Design review of a minibinder against an Omp16-like protein

The target is an outer membrane lipoprotein Omp16-like protein from Bacteroidota: MKTSLFQTAALSLALVATGVNAYHTAPAIAAISKAKNLKNTDAEAAVIDRLEYDFAKATIRDDYYQDLDQLASTIVNEKYAISLRGHADSIGNYVANWKLSDKRALEVKEYLVQKGVDEKRIVTTPYGSTEPIATNKTPEGRQKNRRVEVKLRKLNE

The starting binder is a 67-residue miniprotein: MLRARIEIRIKIKNKPQPIWVSVSGVSFELKSPESLAEYISEAIKVMAEFFPLDDEDAEVEVEVKEV

Predicted structure:
Amino acid sequence: MKTSLFQTAALSLALVATGVNAYHTAPAIAAISKAKNLKNTDAEAAVIDRLEYDFAKATIRDDYYQDLDQLASTIVNEKYAISLRGHADSIGNYVANWKLSDKRALEVKEYLVQKGVDEKRIVTTPYGSTEPIATNKTPEGRQKNRRVEVKLRKLNE
Amino acid sequence: MLRARIEIRIKIKNKPQPIWVSVSGVSFELKSPESLAEYISEAIKVMAEFFPLDDEDAEVEVEVKEV
Repeated sequence: MKTSLFQTAALSLALVATGVNAYHTAPAIAAISKAKNLKNTDAEAAVIDRLEYDFAKATIRDDYYQDLDQLASTIVNEKYAISLRGHADSIGNYVANWKLSDKRALEVKEYLVQKGVDEKRIVTTPYGSTEPIATNKTPEGRQKNRRVEVKLRKLNE
Repeated sequence: MLRARIEIRIKIKNKPQPIWVSVSGVSFELKSPESLAEYISEAIKVMAEFFPLDDEDAEVEVEVKEV
């Protein structure tokens, strides 16, 4: 059984900051090993699991802010981590869709941080247009694809 | 005062597209190499809640950018 799961992990840090010494990656590797011992706790507090967006916009629709406020309170009070997974429809090129999906996820993150969520508890992942959940050939399908997906995990320990 | 943005990226092989996951702070006052290591360690723990970092297909890249 392999115990090292990051065969190509390069945790060497090249810091541009002045005065920073060479950095050891042992604490990061230890954190990865401890994460293996953490069983996923499927505590799902699903006030909101998806935000939809207008074409080419990263603006959070007004209808979501109350749900986001409740989500932020849950994360703060219950020690959750949150994954925000940004998506775009297929209109536009790959780079533009990747950047748009990133911006969508980041704007939700920034709102949650404004509401008191620790940024270290928030993971963002831009998917661009690579993970559609509906056809891109209709306006209705594209609307479903323009989204940020929300996943919660309760932090153990 | 020196500030850093830390971007931790995970590349998972055996997918049609690499999955890039980011945990970054808006700002982080860099006090010492040890405080940076602690920050990265905490970020990786959070990433591990959502992505199988113990998978032999995962590759972790860490990028620190000066703000």

All structures and effects described here come from computation and, though plausible, have not been checked by experiment.

The first variant makes the binder mutations Phe51Arg and Asp54Phe, both in a loop. Phe51 grazes target Arg85, Val123, Thr125 and Tyr127, and Asp54 rests against target Lys36. Following these mutations, the complex shows impaired predicted binding, so the starting design remains the running best. No reliable pose emerges. An arginine near target Arg85 may be repelled, but either mutation could be responsible.

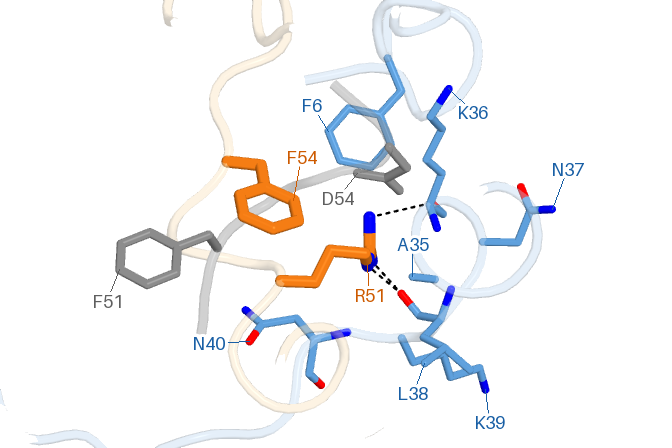
Phe51Arg and Asp54Phe with target Ala35, Lys36 and Leu38, showing old side chains in gray, new ones in orange and target residues in blue. In every panel, a dashed line is a polar contact in that particular model; the discussion ignores those that don't recur across predictions.

Leu53Arg and Glu56Ile alter the same loop, where Leu53 lies against target Ile32 and Glu56 has no lasting partner. Where both are made, predicted affinity is about the same, and neither is kept. The binder shifts and its Asp54 leaves target Lys36, but Arg53 still meets target Ile32, perhaps because its aliphatic stem can stand in for leucine.

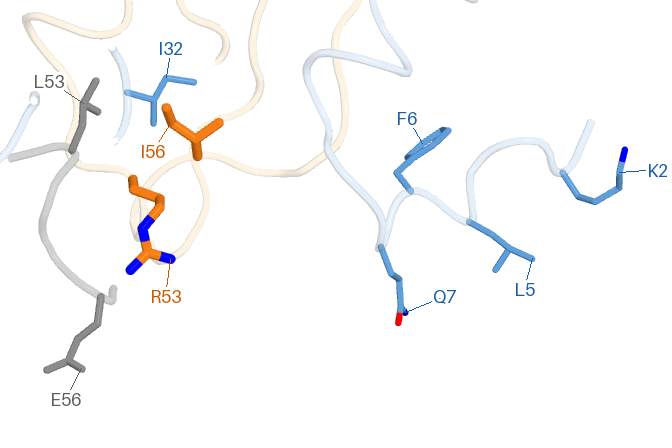
Leu53Arg and Glu56Ile with target Leu5, Phe6 and Ile32.

Ala37Gln and Ile40Val change two helix residues without steady target contacts. Their modelled effect on binding, judged against the running best, is neutral, and they are set aside. Gln37 brushes target Leu11 and Leu13, Val40 stays clear, and binder Lys45 loses target Ala31. These contacts are probably too peripheral to matter.

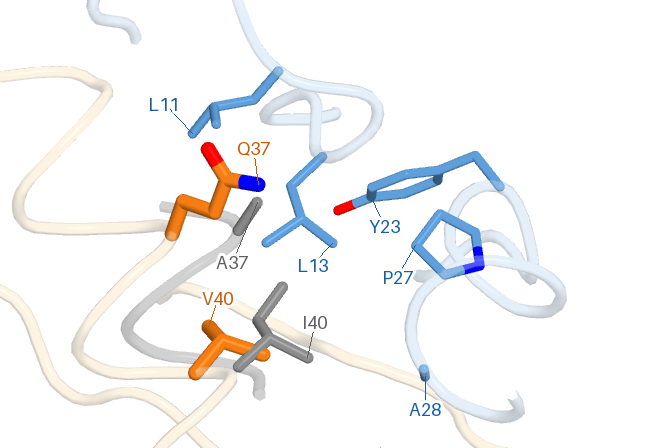
Ala37Gln and Ile40Val with target Leu11, Leu13 and Tyr23.

Glu49Gln and Glu56Gln remove two negative charges, one on the helix against target Arg153 and Leu155 and one on the loop, free of the target. The pair is predicted to be neutral for binding and is not adopted. Gln49 keeps both partners, suggesting that this contact does not depend on charge, while the backbone of binder Val26 gains a hydrogen bond to target Glu119.

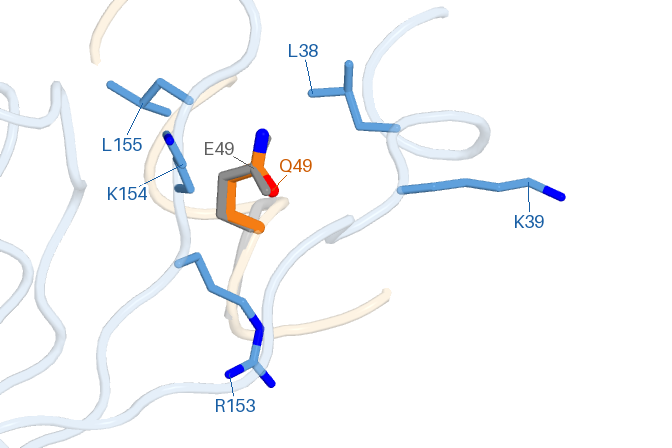
Glu49Gln with target Arg153, Lys154 and Leu155.

Leu36Ile is next paired with Ile40Val in the helix, where only Leu36 of the two touches the target, at Leu15. Following the mutations, the complex shows essentially unchanged computed binding, and the starting design stays. Neither new residue holds a contact. The binder backbone trades a hydrogen bond to target Lys109 for one to Glu119, so gains and losses may cancel.

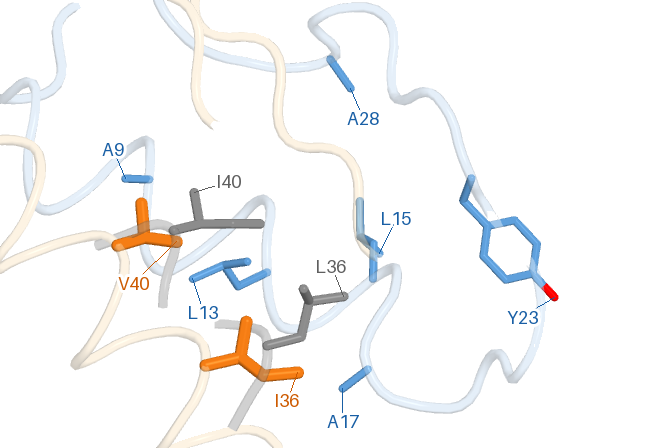
Leu36Ile and Ile40Val with target Ala9, Leu13 and Leu15.

Val21Pro and Phe51Tyr change two loop residues facing the target's sheet. Val21 sits on target Val123 and Thr125, while Phe51 only skims these and Arg85 and Tyr127. With both mutations, predicted affinity climbs sharply, and this becomes the running best. Tyr51 lies against target Arg85 and Thr125 and hydrogen-bonds to both, Pro21 touches only lightly, and binder Met47 settles onto target Val123. The new hydroxyl plausibly anchors the ring among polar neighbors while proline stiffens its loop, though their contributions cannot be separated.

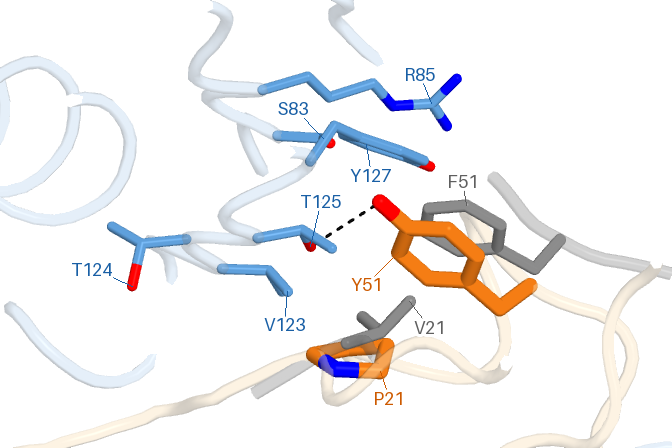
Phe51Tyr and Val21Pro with target Arg85, Val123, Thr125 and Tyr127.

Phe50His and Pro52Phe come next. Phe50, at the end of the helix, nestles among target Ala81, Ile82, Ser83, Val123, Lys151, Leu152 and Arg153, while loop residue Pro52 has no steady partner. The predicted effect on binding is a large reduction, and the variant is dropped. The binder can no longer be placed with confidence. Histidine is probably too small and polar for this site, although losing the proline may also loosen the loop.

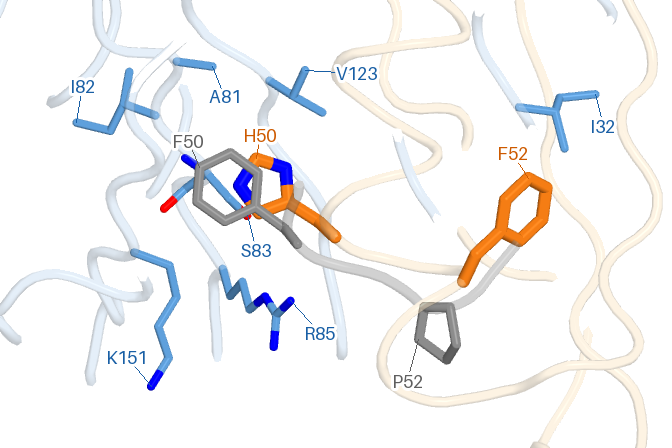
Phe50His and Pro52Phe with target Ala81, Ser83, Val123 and Lys151.

Gly25Leu adds a side chain to the binder's second strand, where glycine scarcely reaches target Glu119. The mutation is favorable for predicted binding and joins the running best. Leu25 leans on that glutamate, and binder Asp54 forms a salt bridge with target Lys36, though contacts with target Ile29 disappear. Leucine likely helps by covering the glutamate's methylene groups and steadying the strand.

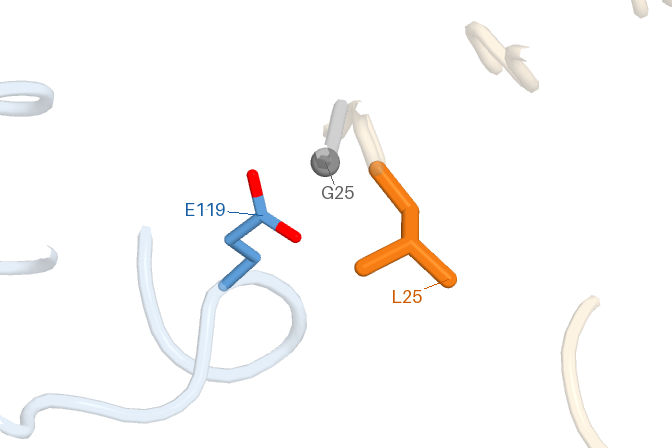
Gly25Leu with target Glu119.

Ile19Asn and Asp55Glu affect separate loops. Ile19 covers target Thr125 and Tyr127, and Asp55 has no regular contact. Following these mutations, the modelled complex shows severely impaired binding, and both are discarded. Asn19 retains only target Tyr127, Glu55 grazes target Ile29, and the salt bridge to target Lys36 breaks. A polar amide probably substitutes poorly for isoleucine here, but Asp55Glu may share the blame.

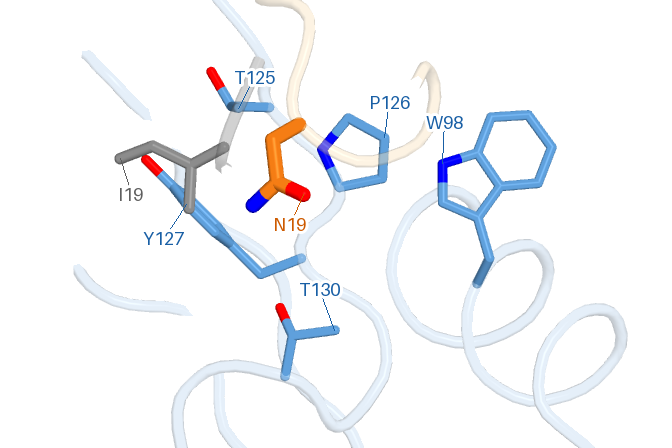
Ile19Asn with target Trp98, Thr125 and Tyr127.

Leu25Pro replaces the strand leucine that rests on target Glu119. Where it is made, expected affinity falls steeply, so leucine stays. Pro25 still touches the glutamate, but hydrogen bonds from binder Ser22 to target Thr124 and from binder Ser24 to target Lys109 are lost. Proline, with its constrained backbone and missing amide hydrogen, likely distorts the strand.

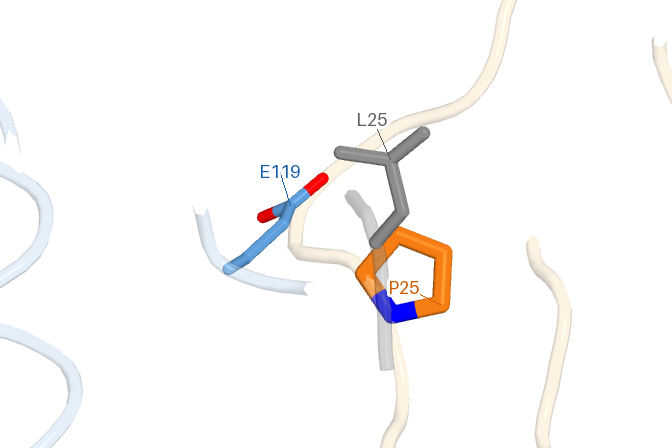
Leu25Pro with target Glu119.

Ile19Leu and Leu36Asn change the loop residue on target Thr125 and Tyr127 and a helix residue now on target Leu13. Their computed effect on binding, judged against the running best, is a large reduction, and neither is retained. Leu19 moves to target Tyr94, Asn36 finds no partner, and nearby contacts with target Lys109, Lys120 and Thr125 are lost. Position 19 may need isoleucine's branching as well as its hydrophobicity, or position 36 may need to stay nonpolar.

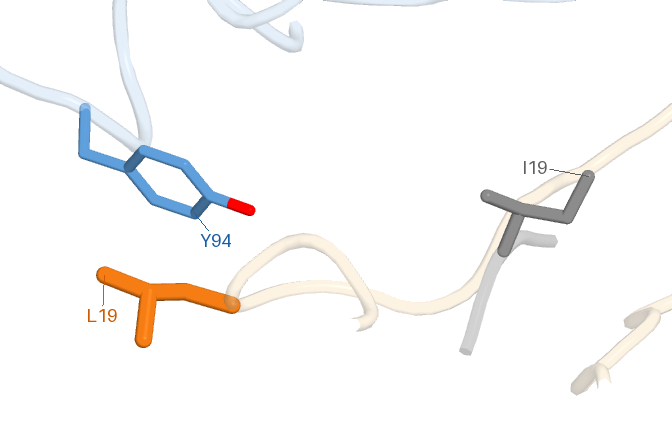
Ile19Leu with target Tyr94, the old binder overlaid on the new pose.

Glu59Trp puts a large ring on the third strand, where glutamate makes no persistent contact. It is predicted to be unfavorable for binding and is left out. Trp59 only just reaches target Ile29, while binder Ile19 loses target Thr125 and the Tyr51 ring slides from target Arg85 toward Val123. Accommodating the bulk seems to disturb better contacts elsewhere.

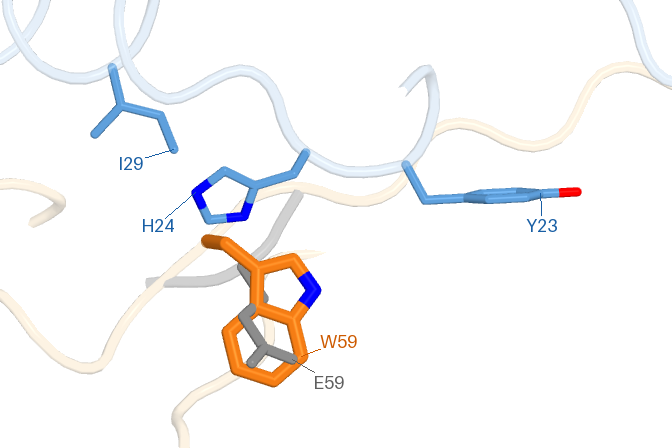
Glu59Trp with target Tyr23, His24 and Ile29, the old binder overlaid on the new pose.

Trp20Tyr and Ser32Thr are conservative loop mutations. Trp20 lightly touches target Trp98, Thr124, Thr125 and Pro126, and Ser32 has no stable partner. Following both, the complex shows improved predicted binding and becomes the running best. Tyr20 skims the same residues except Trp98, and Thr32 brushes target Leu13. The pose shifts, but these faint contacts do not explain the gain.

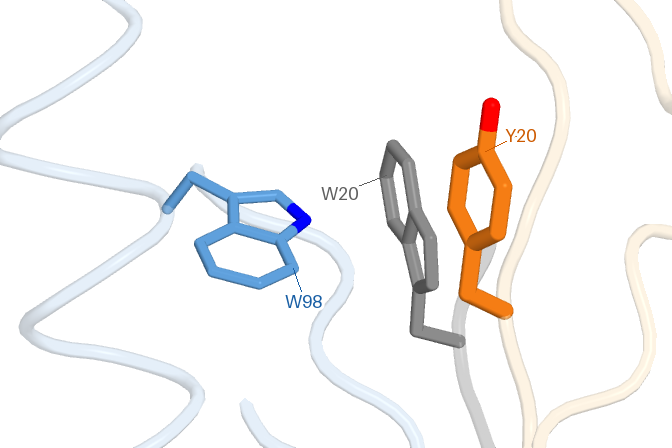
Trp20Tyr with target Trp98.

Ser24Ile and Val26Ser flank binder Leu25. Strand residue Ser24 hydrogen-bonds to target Lys109 through both backbone and side chain, and loop residue Val26 bonds to target Glu119 through its backbone. Where the two are made, modelled affinity climbs, and both are carried forward. The backbone bonds persist and Ser26 adds a side-chain bond to Glu119, while side-chain bonds to target Lys109 and Thr124 go. The new hydroxyl–carboxylate pairing, isoleucine's preference for strands, or both may outweigh those losses.

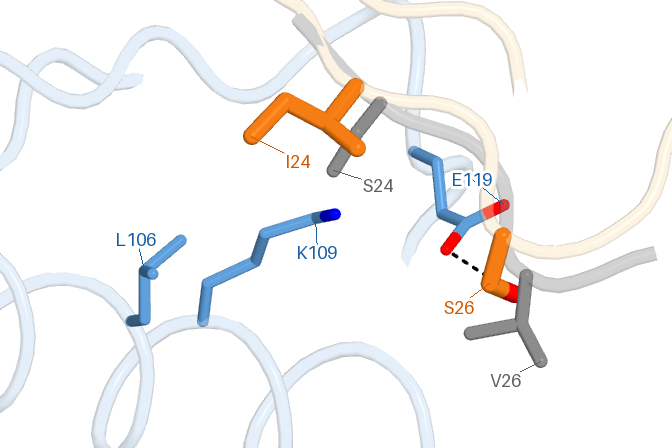
Ser24Ile and Val26Ser with target Leu106, Lys109 and Glu119.

Lys15Arg and Val46Ile enlarge a loop residue that grazes target Glu131 and a helix residue against target Arg121. The predicted effect on binding is neutral, so the running best stands. Arg15 forms a salt bridge with that glutamate and Ile46 also reaches target Ala81 and Leu155, but binder Pro16 leaves target Thr130. That loss may offset the gains.

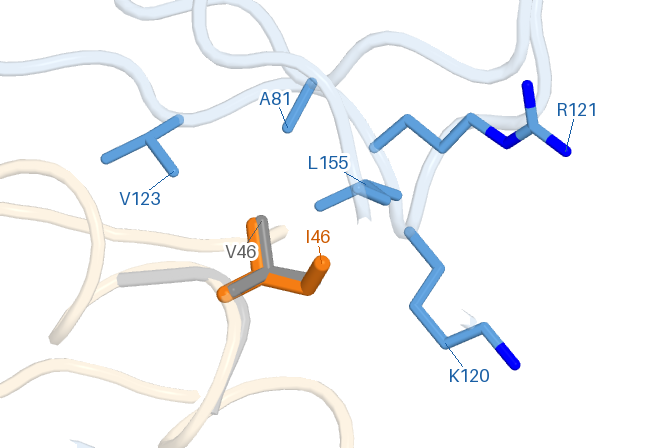
Val46Ile with target Ala81, Arg121 and Leu155.

Ile40Lys places a charge in the helix, where isoleucine has only a glancing contact with target Leu5. It is strongly unfavorable for computed binding and is rejected. Lys40 hardly engages target Leu15, and binder Leu2 and Leu30 both come away from target Val16. Since valine is tolerated in earlier variants, position 40 probably needs a nonpolar side chain to support the packing around it.

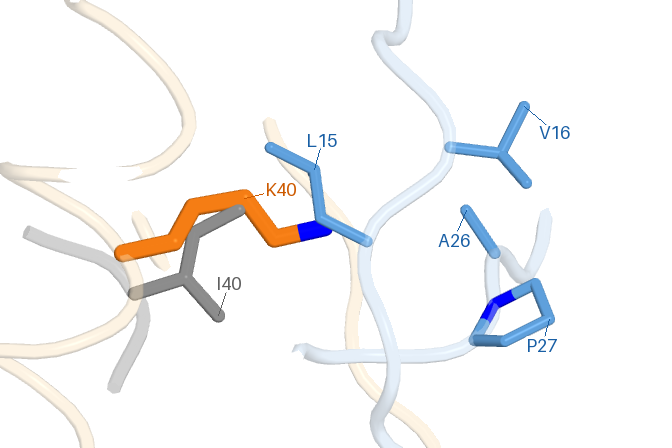
Ile40Lys with target Leu15 and Val16, the old binder overlaid on the new pose.

Phe50Gln removes the ring lodged among target Ala81 to Ser83, Val123 and Lys151 to Arg153. Following this mutation, the complex shows greatly impaired predicted binding, and phenylalanine stays. There is no dependable pose to inspect, but this single change suggests that a flexible amide cannot replace the ring's broad hydrophobic surface.

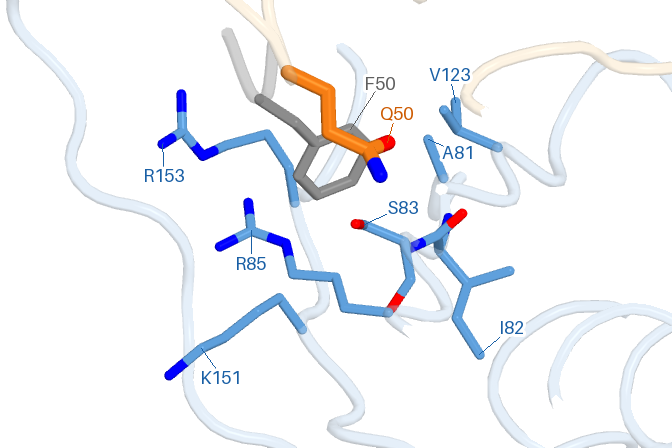
Phe50Gln with target Ala81, Val123, Lys151 and Arg153, the variant overlaid on the earlier design's pose.

The best design overall carries Trp20Tyr, Val21Pro, Ser24Ile, Gly25Leu, Val26Ser, Ser32Thr and Phe51Tyr. Its interface is confidently modelled, and it is predicted to bind far better than the start: MLRARIEIRIKIKNKPQPIYPSVILSSFELKTPESLAEYISEAIKVMAEFYPLDDEDAEVEVEVKEV

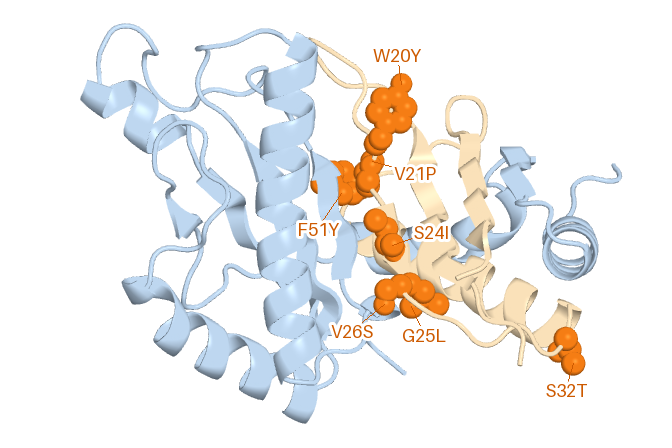
The final complex, with the target in pale blue, the binder in pale orange and side chains that differ from the start as orange spheres.

The predictions favor a binder with two adjacent aromatics on the target's sheet: Phe50 among target Ala81, Val123 and Lys151, and Tyr51 hydrogen-bonding to target Arg85, Thr125 and Tyr127. They also favor Ile19 over target Thr125 and Tyr127, and a regular second strand whose backbone bonds to target Thr124 and Lys109, with Leu25 and Ser26 meeting target Glu119. Of the retained mutations, only Gly25Leu is tested alone, so the others are best kept in their pairs. In the final model, binder Val60, Val62 and Val64 also pair with the target strand from Ala22 to Ala26, and binder Leu30, Pro33 and Leu36 cover the target's hydrophobic N-terminal helix, although these regions are little explored.

The predictions argue against a polar residue at binder position 50, proline at 25, lysine at 40 and tryptophan at 59. Less certainly, because the evidence comes from paired mutations, they also disfavor replacing Ile19 or placing asparagine at 36 or arginine at 51.